# Design review: a minibinder for an Enterococcus DUF1642 protein

An arginine stands out from the methionine and isoleucines along one helix of the target, a DUF1642 domain-containing protein from Enterococcus, placing a positive charge beside an oily surface.

Target sequence: MNKREAILFLEKKRDKAIGDMSFFGEGSRKGLMNEIRVNTYDIAINTVQQIDEPIDTLAQEYDVEPDTIREWLDRGHAGSFEKVVVSQEFADWVEKAMVYQVMTKEWCLKEIANMGWADWLHDPQNGEKYPCDNHWSCEVSENKEKHIKAIYDGYTVKPKRWVVKDSDGEYVYDLHLCHIDTTAHSSNTTQFDILTFTNHAKAEAVATLIEGSVEEV

Starting binder: GKKRRRYKAFDLSDREDFEELFEEMKEIVEIVKDLAGGAGNEDLVQPLLRRIFHSLASAGDGKVPADAQGYFFQDDDGRFFFVYEAEEE

Here is the predicted structure of the unmutated complex.
């Protein structure tokens, strides 16, 4: 039984229990038992909704290859019911446009549509054109459809992440109960993945312990 | 001392319809366990059991406190109990 089939099964059971509550009446023993069923099925439905299904299960459900599911998730196609993910820099640009441009969505859509080798994004406040070697605006130019969808349908912002560097320039790659490990090759990630933090205060605490510094990535 | 903690057992098997409800709850737990068989999902089973029991206790005649912490116990005769800590008297 996959996630969708499980939710439908549980919803059908809950709906039957709701109907049986009507037949047996409040305060009756059978009415009470069906109230318990309703609450139990509601809890179960909410729990199942939180389960992440594996790619192979989703491929069976939609009758497609597993690589097609990966492609849909990467492109946000399954999230035709979910918003696209954008950079914080793009979100900041949109919010600045909300402050300084009257027709914010239309202005942003026009800016994205006109990006090319001859024109680029502008600062909404001062009208200056961003440099064409700016990496976040290059990503917008390479993914215009995504960012047009983000303006039109809304978006979520990619969470900020941090890394910790020691006084020698080596990056922290692991935390242990009794010590913090760093890599000898800050540019070599094939042997060790650099530890990324989602909590800035934790990254600052680790940096303090090793007399290092925090960098945003 | 004069006053000590004791455990009470609420007999889940004595209620006329409870056998059906218990089999339904076991079916629900098995569905969730089967779906959660991947890494990172196993933590959903214990909260599910606790929430289901709280629903059972809340729908009862008030003999079990709604916030009681405890566990399910099955005796050698197959009867089910919820065992929880209660104040003496």
């Amino acid at each position: 039984m996959n996630k969708r089939e499980a939710i439908l099964f549980l919803e059908k059971k809950r709906d039957k229990a709701i109907g049986d509550m009507s037949f047996f009446g409040e305060g009756s023993r059978k009415g009470l038992m069906n109230e318990i069923r309703v609450n139990t099925y509601d809890i179960a439905i909410n729990t199942v909704q939180q389960i992440d299904e594996p790619i192979d299960t989703l491929a069976q459900e939609y009758d497609v290859e597993p690589d097609t599911i990966r492609e849909w998730l990467d492109r946000g196609h399954a999230g035709s019911f979910e918003k696209v993910v954008v950079s914080q820099e793009f979100a900041d640009w949109v919010e600045k446009a909300m402050v300084y441009q009257v027709m914010t969505k239309e202005w942003c859509l026009k800016e994205i549509a006109n990006m090319g080798w001859a024109d680029w994004l502008h600062d909404p406040q001062n009208g200056e054109k961003y440099p064409c070697d700016n990496h976040w605006s290059c990503e917008v130019s390479e993914n215009k459809e995504k960012h047009i969808k983000a303006i039109y349908d809304g978006y979520t912002v990619k969470p900020k992440r941090w890394v910790v560097k020691d006084s020698d320039g080596e990056y922290v790659y692991d935390l242990h109960l009794c010590h913090i490990d760093t890599t000898a090759h800050s540019s070599n990630t094939t042997q060790f993945d650099i530890l990324t933090f989602t909590n800035h205060a934790k990254a600052e605490a680790v940096a303090t312990l090793i007399e290092g510094s925090v960098e945003e990535v | 001392g004069k006053k000590r903690r004791r455990y009470k057992a609420f007999d889940l098997s004595d209620r006329e319809d409870f056998e059906e409800l218990f089999e339904e709850m076991k079916e629900i737990v098995e569905i969730v366990k089967d779906l959660a068989g991947g890494a990172g999902n196993e933590d959903l089973v214990q909260p599910l059991l606790r929430r289901i029991f709280h629903s059972l206790a809340s729908a009862g005649d008030g003999k079990v406190p709604a916030d009681a912490q405890g566990y399910f116990f099955q005796d050698d005769d197959g009867r089910f109990f919820f065992v929880y800590e209660a104040e003496e008297e």

The binding outcomes here rest on computed assessments of predicted structures, with neither one measured.

That arginine, target Arg37, began in salt bridges with binder Glu20 and Glu24. Both lay on the binder's first helix, which met the target alongside its second helix. Below, target residues are labelled as such; all others are the binder's.

## Ile31→Leu and Leu35→Asp

The first candidate, with Ile31→Leu and Leu35→Asp, had far lower predicted affinity than the start. Late in the first helix, Ile31 had rested on target Met1 and Phe9, and Leu35 on target Asn2, Lys3, Val48 and Ile51. No reliable pose emerged, though burying a charge among those nonpolar side chains was a plausible cost.

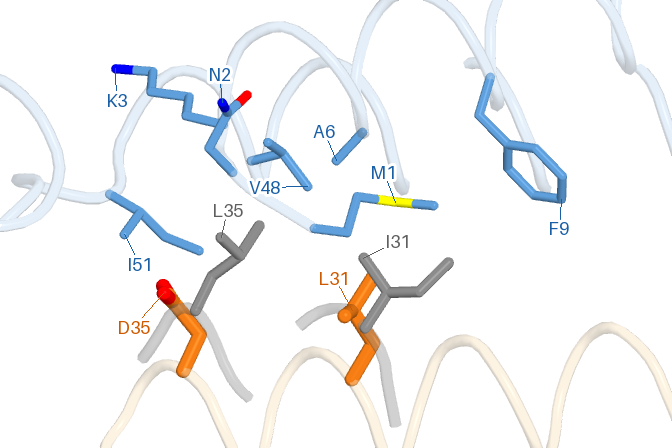
Ile31→Leu and Leu35→Asp are overlaid on the starting pose near target Phe9, Val48 and Ile51, with old side chains gray, new ones orange and target residues blue. Here and below, any dashes link polar atoms that lie close in one sampled model; some don't hold up in repeat predictions, and the text doesn't count them.

## Arg15→Glu, Glu16→Ala, Glu24→Lys and Ile31→Val

Combining Arg15→Glu, Glu16→Ala, Glu24→Lys and Ile31→Val was predicted to impair binding severely. The binder could not be placed with confidence. Arg15 and Glu16 had lacked steady contacts, so the likelier causes were Lys24 repelling target Arg37 and the shorter Val31 covering less of target Met1 and Phe9.

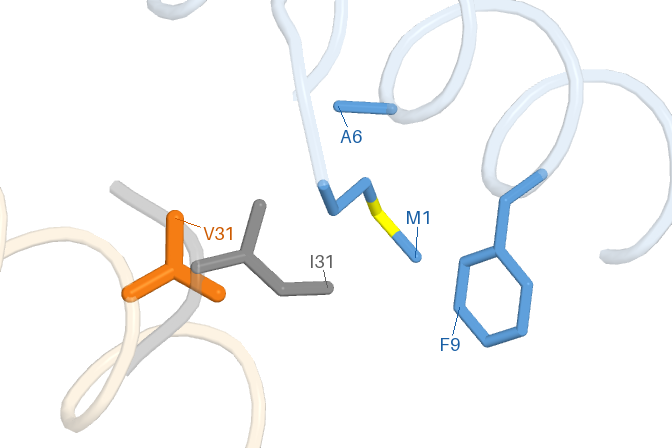
Ile31→Val is overlaid on the starting pose beside target Met1, Ala6 and Phe9.

## Asp17→Gln and Arg51→Gln

Asp17→Gln with Arg51→Gln left predicted affinity about level, and neither was kept. Position 17 lost its salt bridge to target Arg29. On the second helix, Gln51 lay against target Ile43 as arginine had, suggesting that this contact needed no charge. The pose shifted, trading some contacts elsewhere.

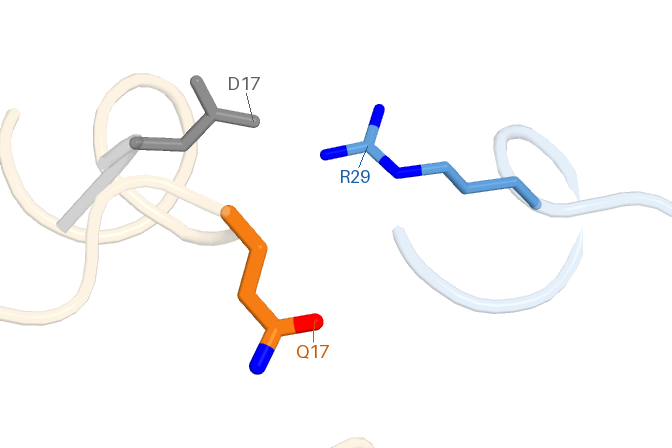
Asp17→Gln is shown beside target Arg29.

## Arg15→Glu and Ile28→Leu

Predicted affinity was lower with Arg15→Glu and Ile28→Leu. Midway along the first helix, Ile28 had sat against target Tyr41 and Ala44. Leucine's different branching or the charge reversal at position 15 might have mattered, but there was no dependable pose to inspect.

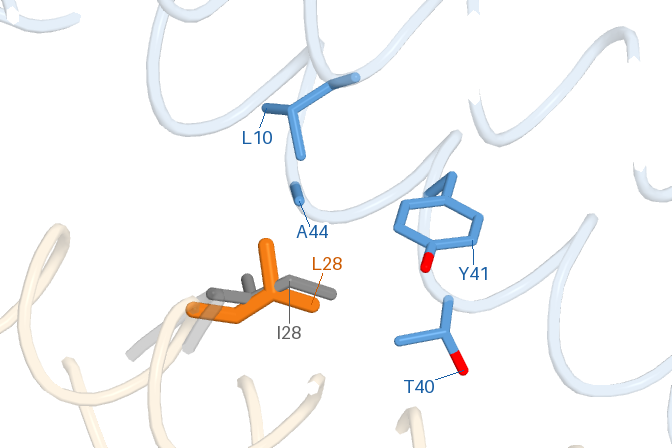
Ile28→Leu is overlaid on the starting pose near target Leu10, Tyr41 and Ala44.

## Glu24→Asp and Leu35→Ala

Glu24→Asp and Leu35→Ala together were predicted to impair binding. Both shortened a contacting side chain, and the pose became uncertain. Aspartate may have fallen short of target Arg37 and Tyr41, while alanine probably covered less of target Val48 and Ile51.

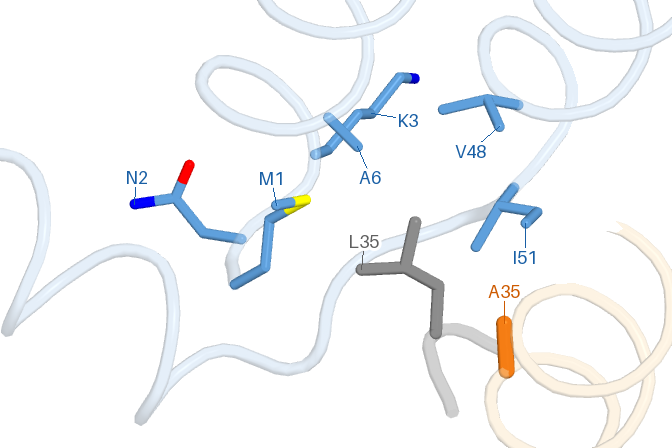
Leu35→Ala is overlaid on the starting pose near target Lys3, Val48 and Ile51.

## Phe18→Tyr and Leu21→Asp

With Phe18→Tyr and Leu21→Asp, predicted affinity fell, leaving the start as the running best. Phe18 had only grazed target Met33, whereas Leu21 had nestled against target Met33 and Ile36. A carboxylate would suit those oily neighbours poorly, although no trustworthy pose was available to support that reading.

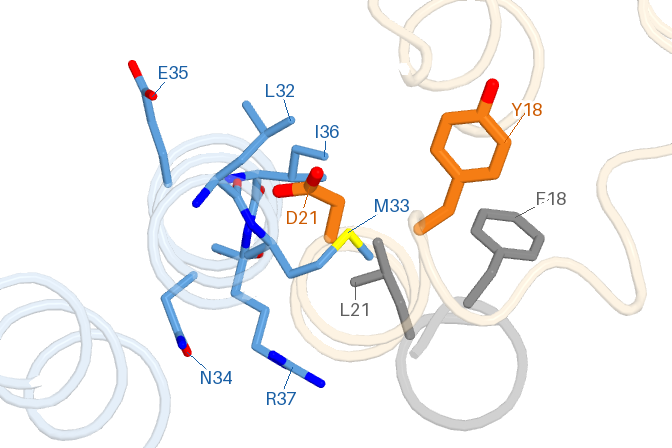
Phe18→Tyr and Leu21→Asp are overlaid on the starting pose beside target Met33, Ile36 and Arg37.

## Leu21→Tyr and Leu48→Phe

Leu21→Tyr with Leu48→Phe was predicted to improve binding greatly, and this candidate became the running best. Tyr21 retained target Met33 and Ile36, reached target Arg37 and Thr40, and hydrogen-bonded to that threonine. On the second helix, Phe48 extended leucine's contact with target Ile43 to target Ala44 and Thr47.

The rings appeared to cover more of the target helix, with tyrosine also supplying a polar partner. The pose shifted too, and neither edit's share could be isolated.

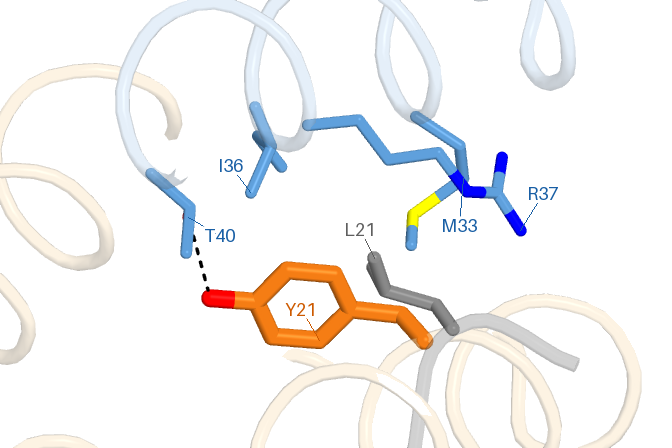
Leu21→Tyr is shown with target Met33, Ile36, Arg37 and Thr40.

## Leu12→Asp, Ser13→Phe, Ala59→Lys and Gln69→Thr

The loop edits Leu12→Asp, Ser13→Phe, Ala59→Lys and Gln69→Thr gave higher predicted affinity, and all were carried forward. At previously unengaged positions, Asp12 made a backbone hydrogen bond with target Arg29, and Phe13 settled on target Leu32 and Ile36. Lys59 kept alanine's contact with target Ile36 and added a salt bridge to target Glu35, while position 69 still had no steady partner. Together, the edits seemed to widen the interface at this end of the target helix.

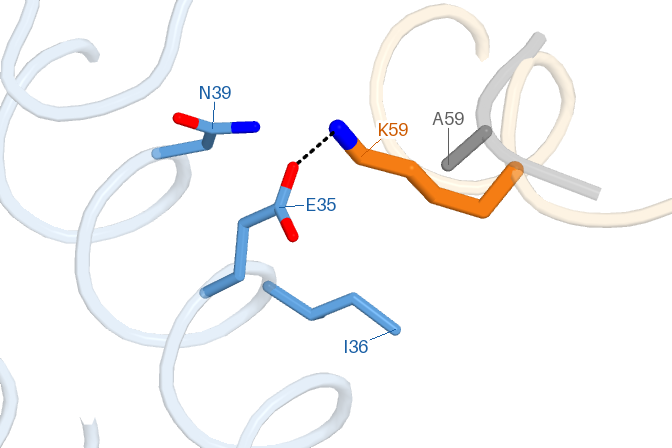
Ala59→Lys is shown near target Glu35, Ile36 and Asn39.

## Asp17→Asn and Phe18→Arg

Against the new running best, Asp17→Asn and Phe18→Arg lowered predicted affinity. Position 17 exchanged a salt bridge, by then with target Lys30, for a hydrogen bond to target Arg37. Arg18 lost the ring's contact with target Met33. Reduced packing and a more positive charge near this basic patch could both have contributed.

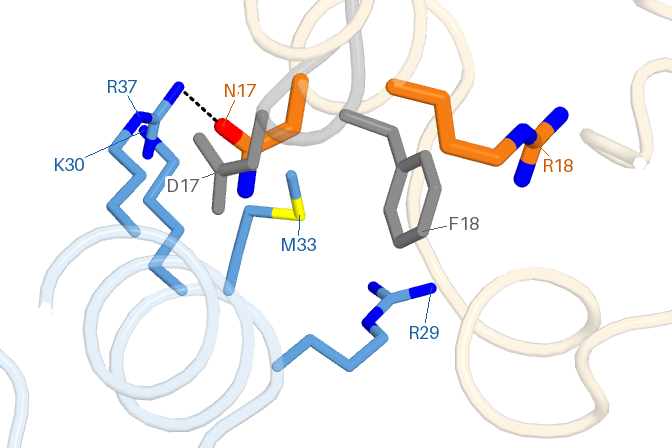
Asp17→Asn and Phe18→Arg are shown with target Arg29, Lys30, Met33 and Arg37.

## Ile28→Asp and Gly38→Asn

Ile28→Asp and Gly38→Asn made little difference to predicted binding and were not adopted. Asp28 still touched target Leu10 and Tyr41 and, in a shifted pose, formed a salt bridge with target Lys13, as did binder Glu27. That lysine may have offset the cost of putting a charge on a nonpolar patch. Asn38 merely brushed target Pro54.

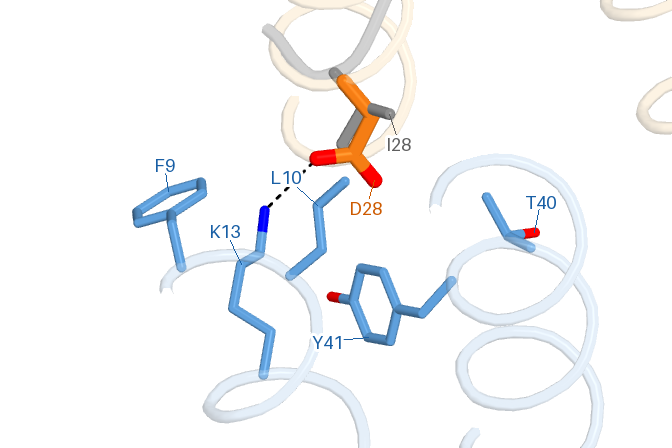
Ile28→Asp is shown near target Leu10, Lys13 and Tyr41.

## Asn41→Tyr and Lys59→Asn

The candidate carrying Asn41→Tyr and Lys59→Asn had lower predicted affinity. On the second helix, Tyr41 gave up asparagine's hydrogen bond to the backbone of target Asp52. Asn59 lost the salt bridge to target Glu35 and scarcely reached target Ile36. Either loss could have mattered, as could the accompanying shift in pose.

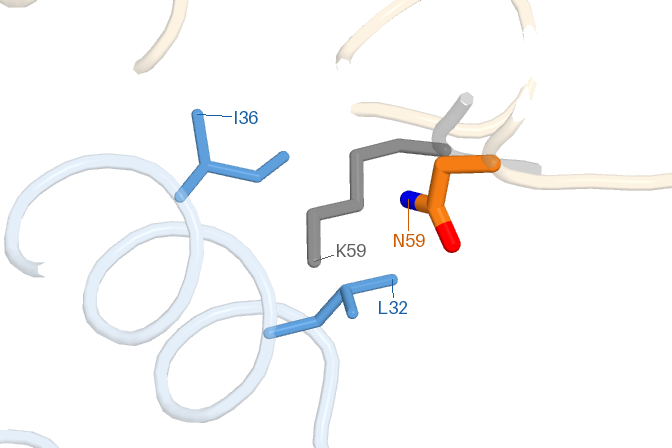
Lys59→Asn is shown beside target Leu32 and Ile36.

## Val32→Glu and Ala36→Leu

Predicted affinity dropped sharply with Val32→Glu and Ala36→Leu, both on the first helix. Glu32, like valine, skimmed target Ala44, Thr47 and Val48, none of which could balance its charge. Leu36 pressed more closely on target Ile51, but binder Asn41 and Leu44 lost contacts with target Asp52 and Gln50, respectively. An unpaired charge or crowding may have been responsible.

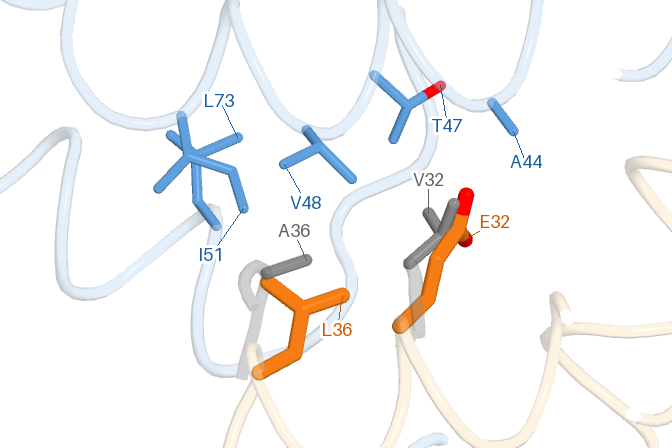
Val32→Glu and Ala36→Leu are shown near target Ala44, Thr47, Val48 and Ile51.

## Phe48→Ile and Arg51→Leu

Phe48→Ile with Arg51→Leu was predicted to impair binding greatly. Ile48 kept none of the ring's steady contacts with target Ile43, Ala44 and Thr47. Leu51 still met target Ile43 but could not replace arginine's hydrogen bond to target Asn46. Glutamine had been tolerated at position 51 in an earlier setting, so the missing ring seemed the likelier main cause.

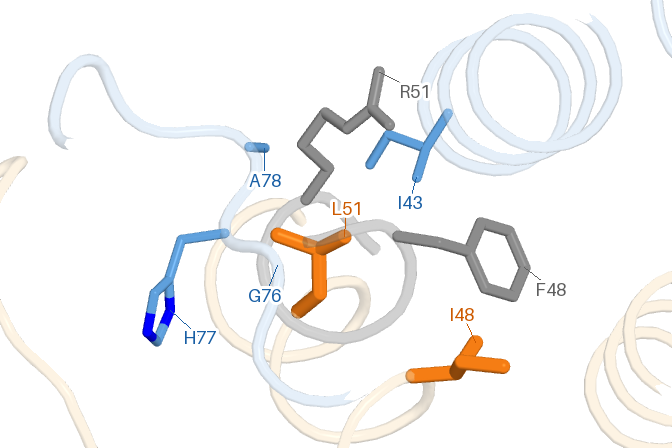
Phe48→Ile and Arg51→Leu are shown with target Ile43 and His77.

## Asp12→Ser and Glu24→Tyr

Introducing Asp12→Ser and Glu24→Tyr reduced predicted affinity. Ser12 lacked the backbone hydrogen bond with target Arg29. Tyr24 still lay against target Arg37 but had no charge to pair with it, and binder Glu20 lost its salt bridge as well. Packing alone was apparently a poor substitute at this arginine.

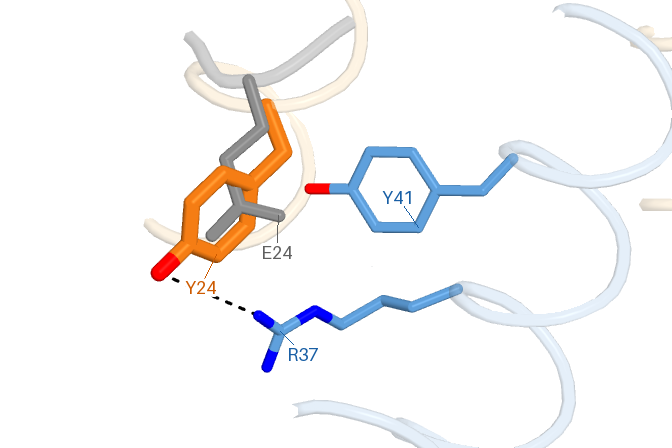
Glu24→Tyr is shown beside target Arg37 and Tyr41.

## Leu49→Ile and Phe82→Leu

Leu49→Ile and Phe82→Leu were together predicted to improve binding, and both joined the running best. On the second helix, Ile49 touched target Asp193, where leucine had had no steady partner. Position 82, on the third strand, remained out of steady contact.

Binder Phe22, Met25 and Lys26 gained packing against target Phe192, although some polar contacts elsewhere lapsed. Subtle repacking may have helped the binder engage this target loop, but the contacts did not reveal how.

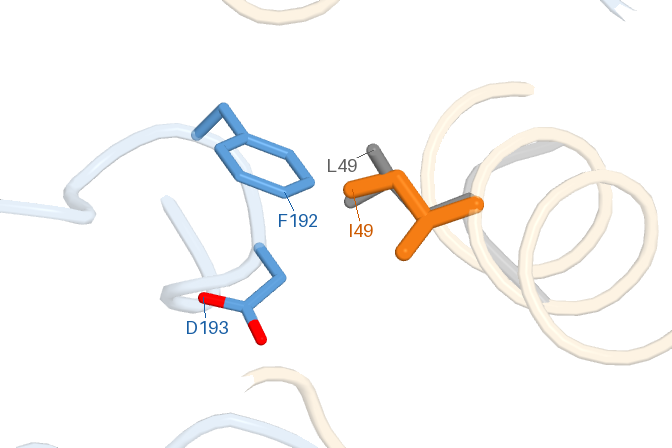
Leu49→Ile is shown with target Phe192 and Asp193.

## Tyr21→Thr and Ser55→Asn

With Tyr21→Thr and Ser55→Asn, predicted affinity was lower. The smaller Thr21 hydrogen-bonded to target Arg37 but no longer reached target Ile36 or Thr40. Where serine had made only glancing contact, Asn55 hydrogen-bonded to target Asn39, Thr40 and the Ile36 backbone. The pose moved, and binder Phe22 and Met25 left target Phe192. The new hydrogen bonds apparently did not repay the lost packing.

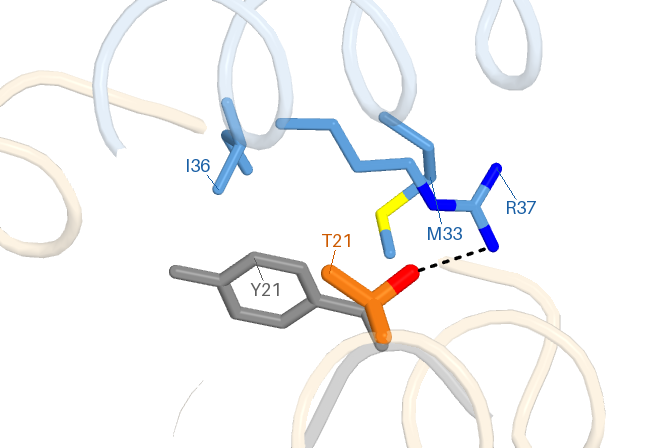
Tyr21→Thr is shown near target Met33, Ile36 and Arg37.

## The combined edits

The best design overall came from the Leu49→Ile and Phe82→Leu candidate, which inherited Leu21→Tyr, Leu48→Phe, Leu12→Asp, Ser13→Phe, Ala59→Lys and Gln69→Thr. Its predicted affinity was far higher than the start's, and its interface was modelled with confidence.

Final binder: GKKRRRYKAFDDFDREDFEEYFEEMKEIVEIVKDLAGGAGNEDLVQPFIRRIFHSLASKGDGKVPADATGYFFQDDDGRFFLVYEAEEE

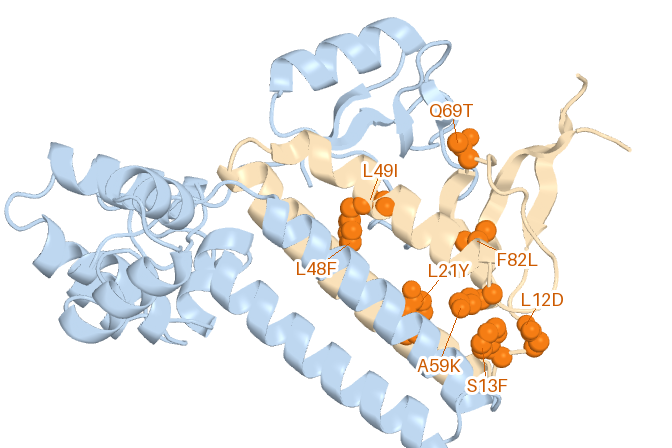
The final complex is shown with the target pale blue, the binder pale orange and side chains that differ from the start as orange spheres.

## What this target wants from a binder

Because every candidate combined edits, single-position preferences are inferences. The predictions favored aromatic rings along the target helix from Met33 to Thr47: tyrosine at binder position 21, able to both pack and hydrogen-bond, and phenylalanine at 48, supported by Phe13 and Phe18. Nonpolar Ile31 and Leu35 suited the patch around target Phe9 and Val48.

Around this core, the predictions favored glutamates at 20 and 24 facing target Arg37, lysine at 59 facing target Glu35, and backbone hydrogen bonds involving Asp12 and Asn41. They also favored extending the packing to target Phe192 and Asp193 through binder Phe22, Met25, Lys26 and Ile49.

The predictions argued against small side chains at 21, 35 and 48, replacing Glu24, and adding positive charge at 18 or bulk at 36. Acids at 21, 32 and 35, facing largely nonpolar surface, accompanied lower predicted affinity, whereas one at 28 was tolerated with target Lys13 in reach.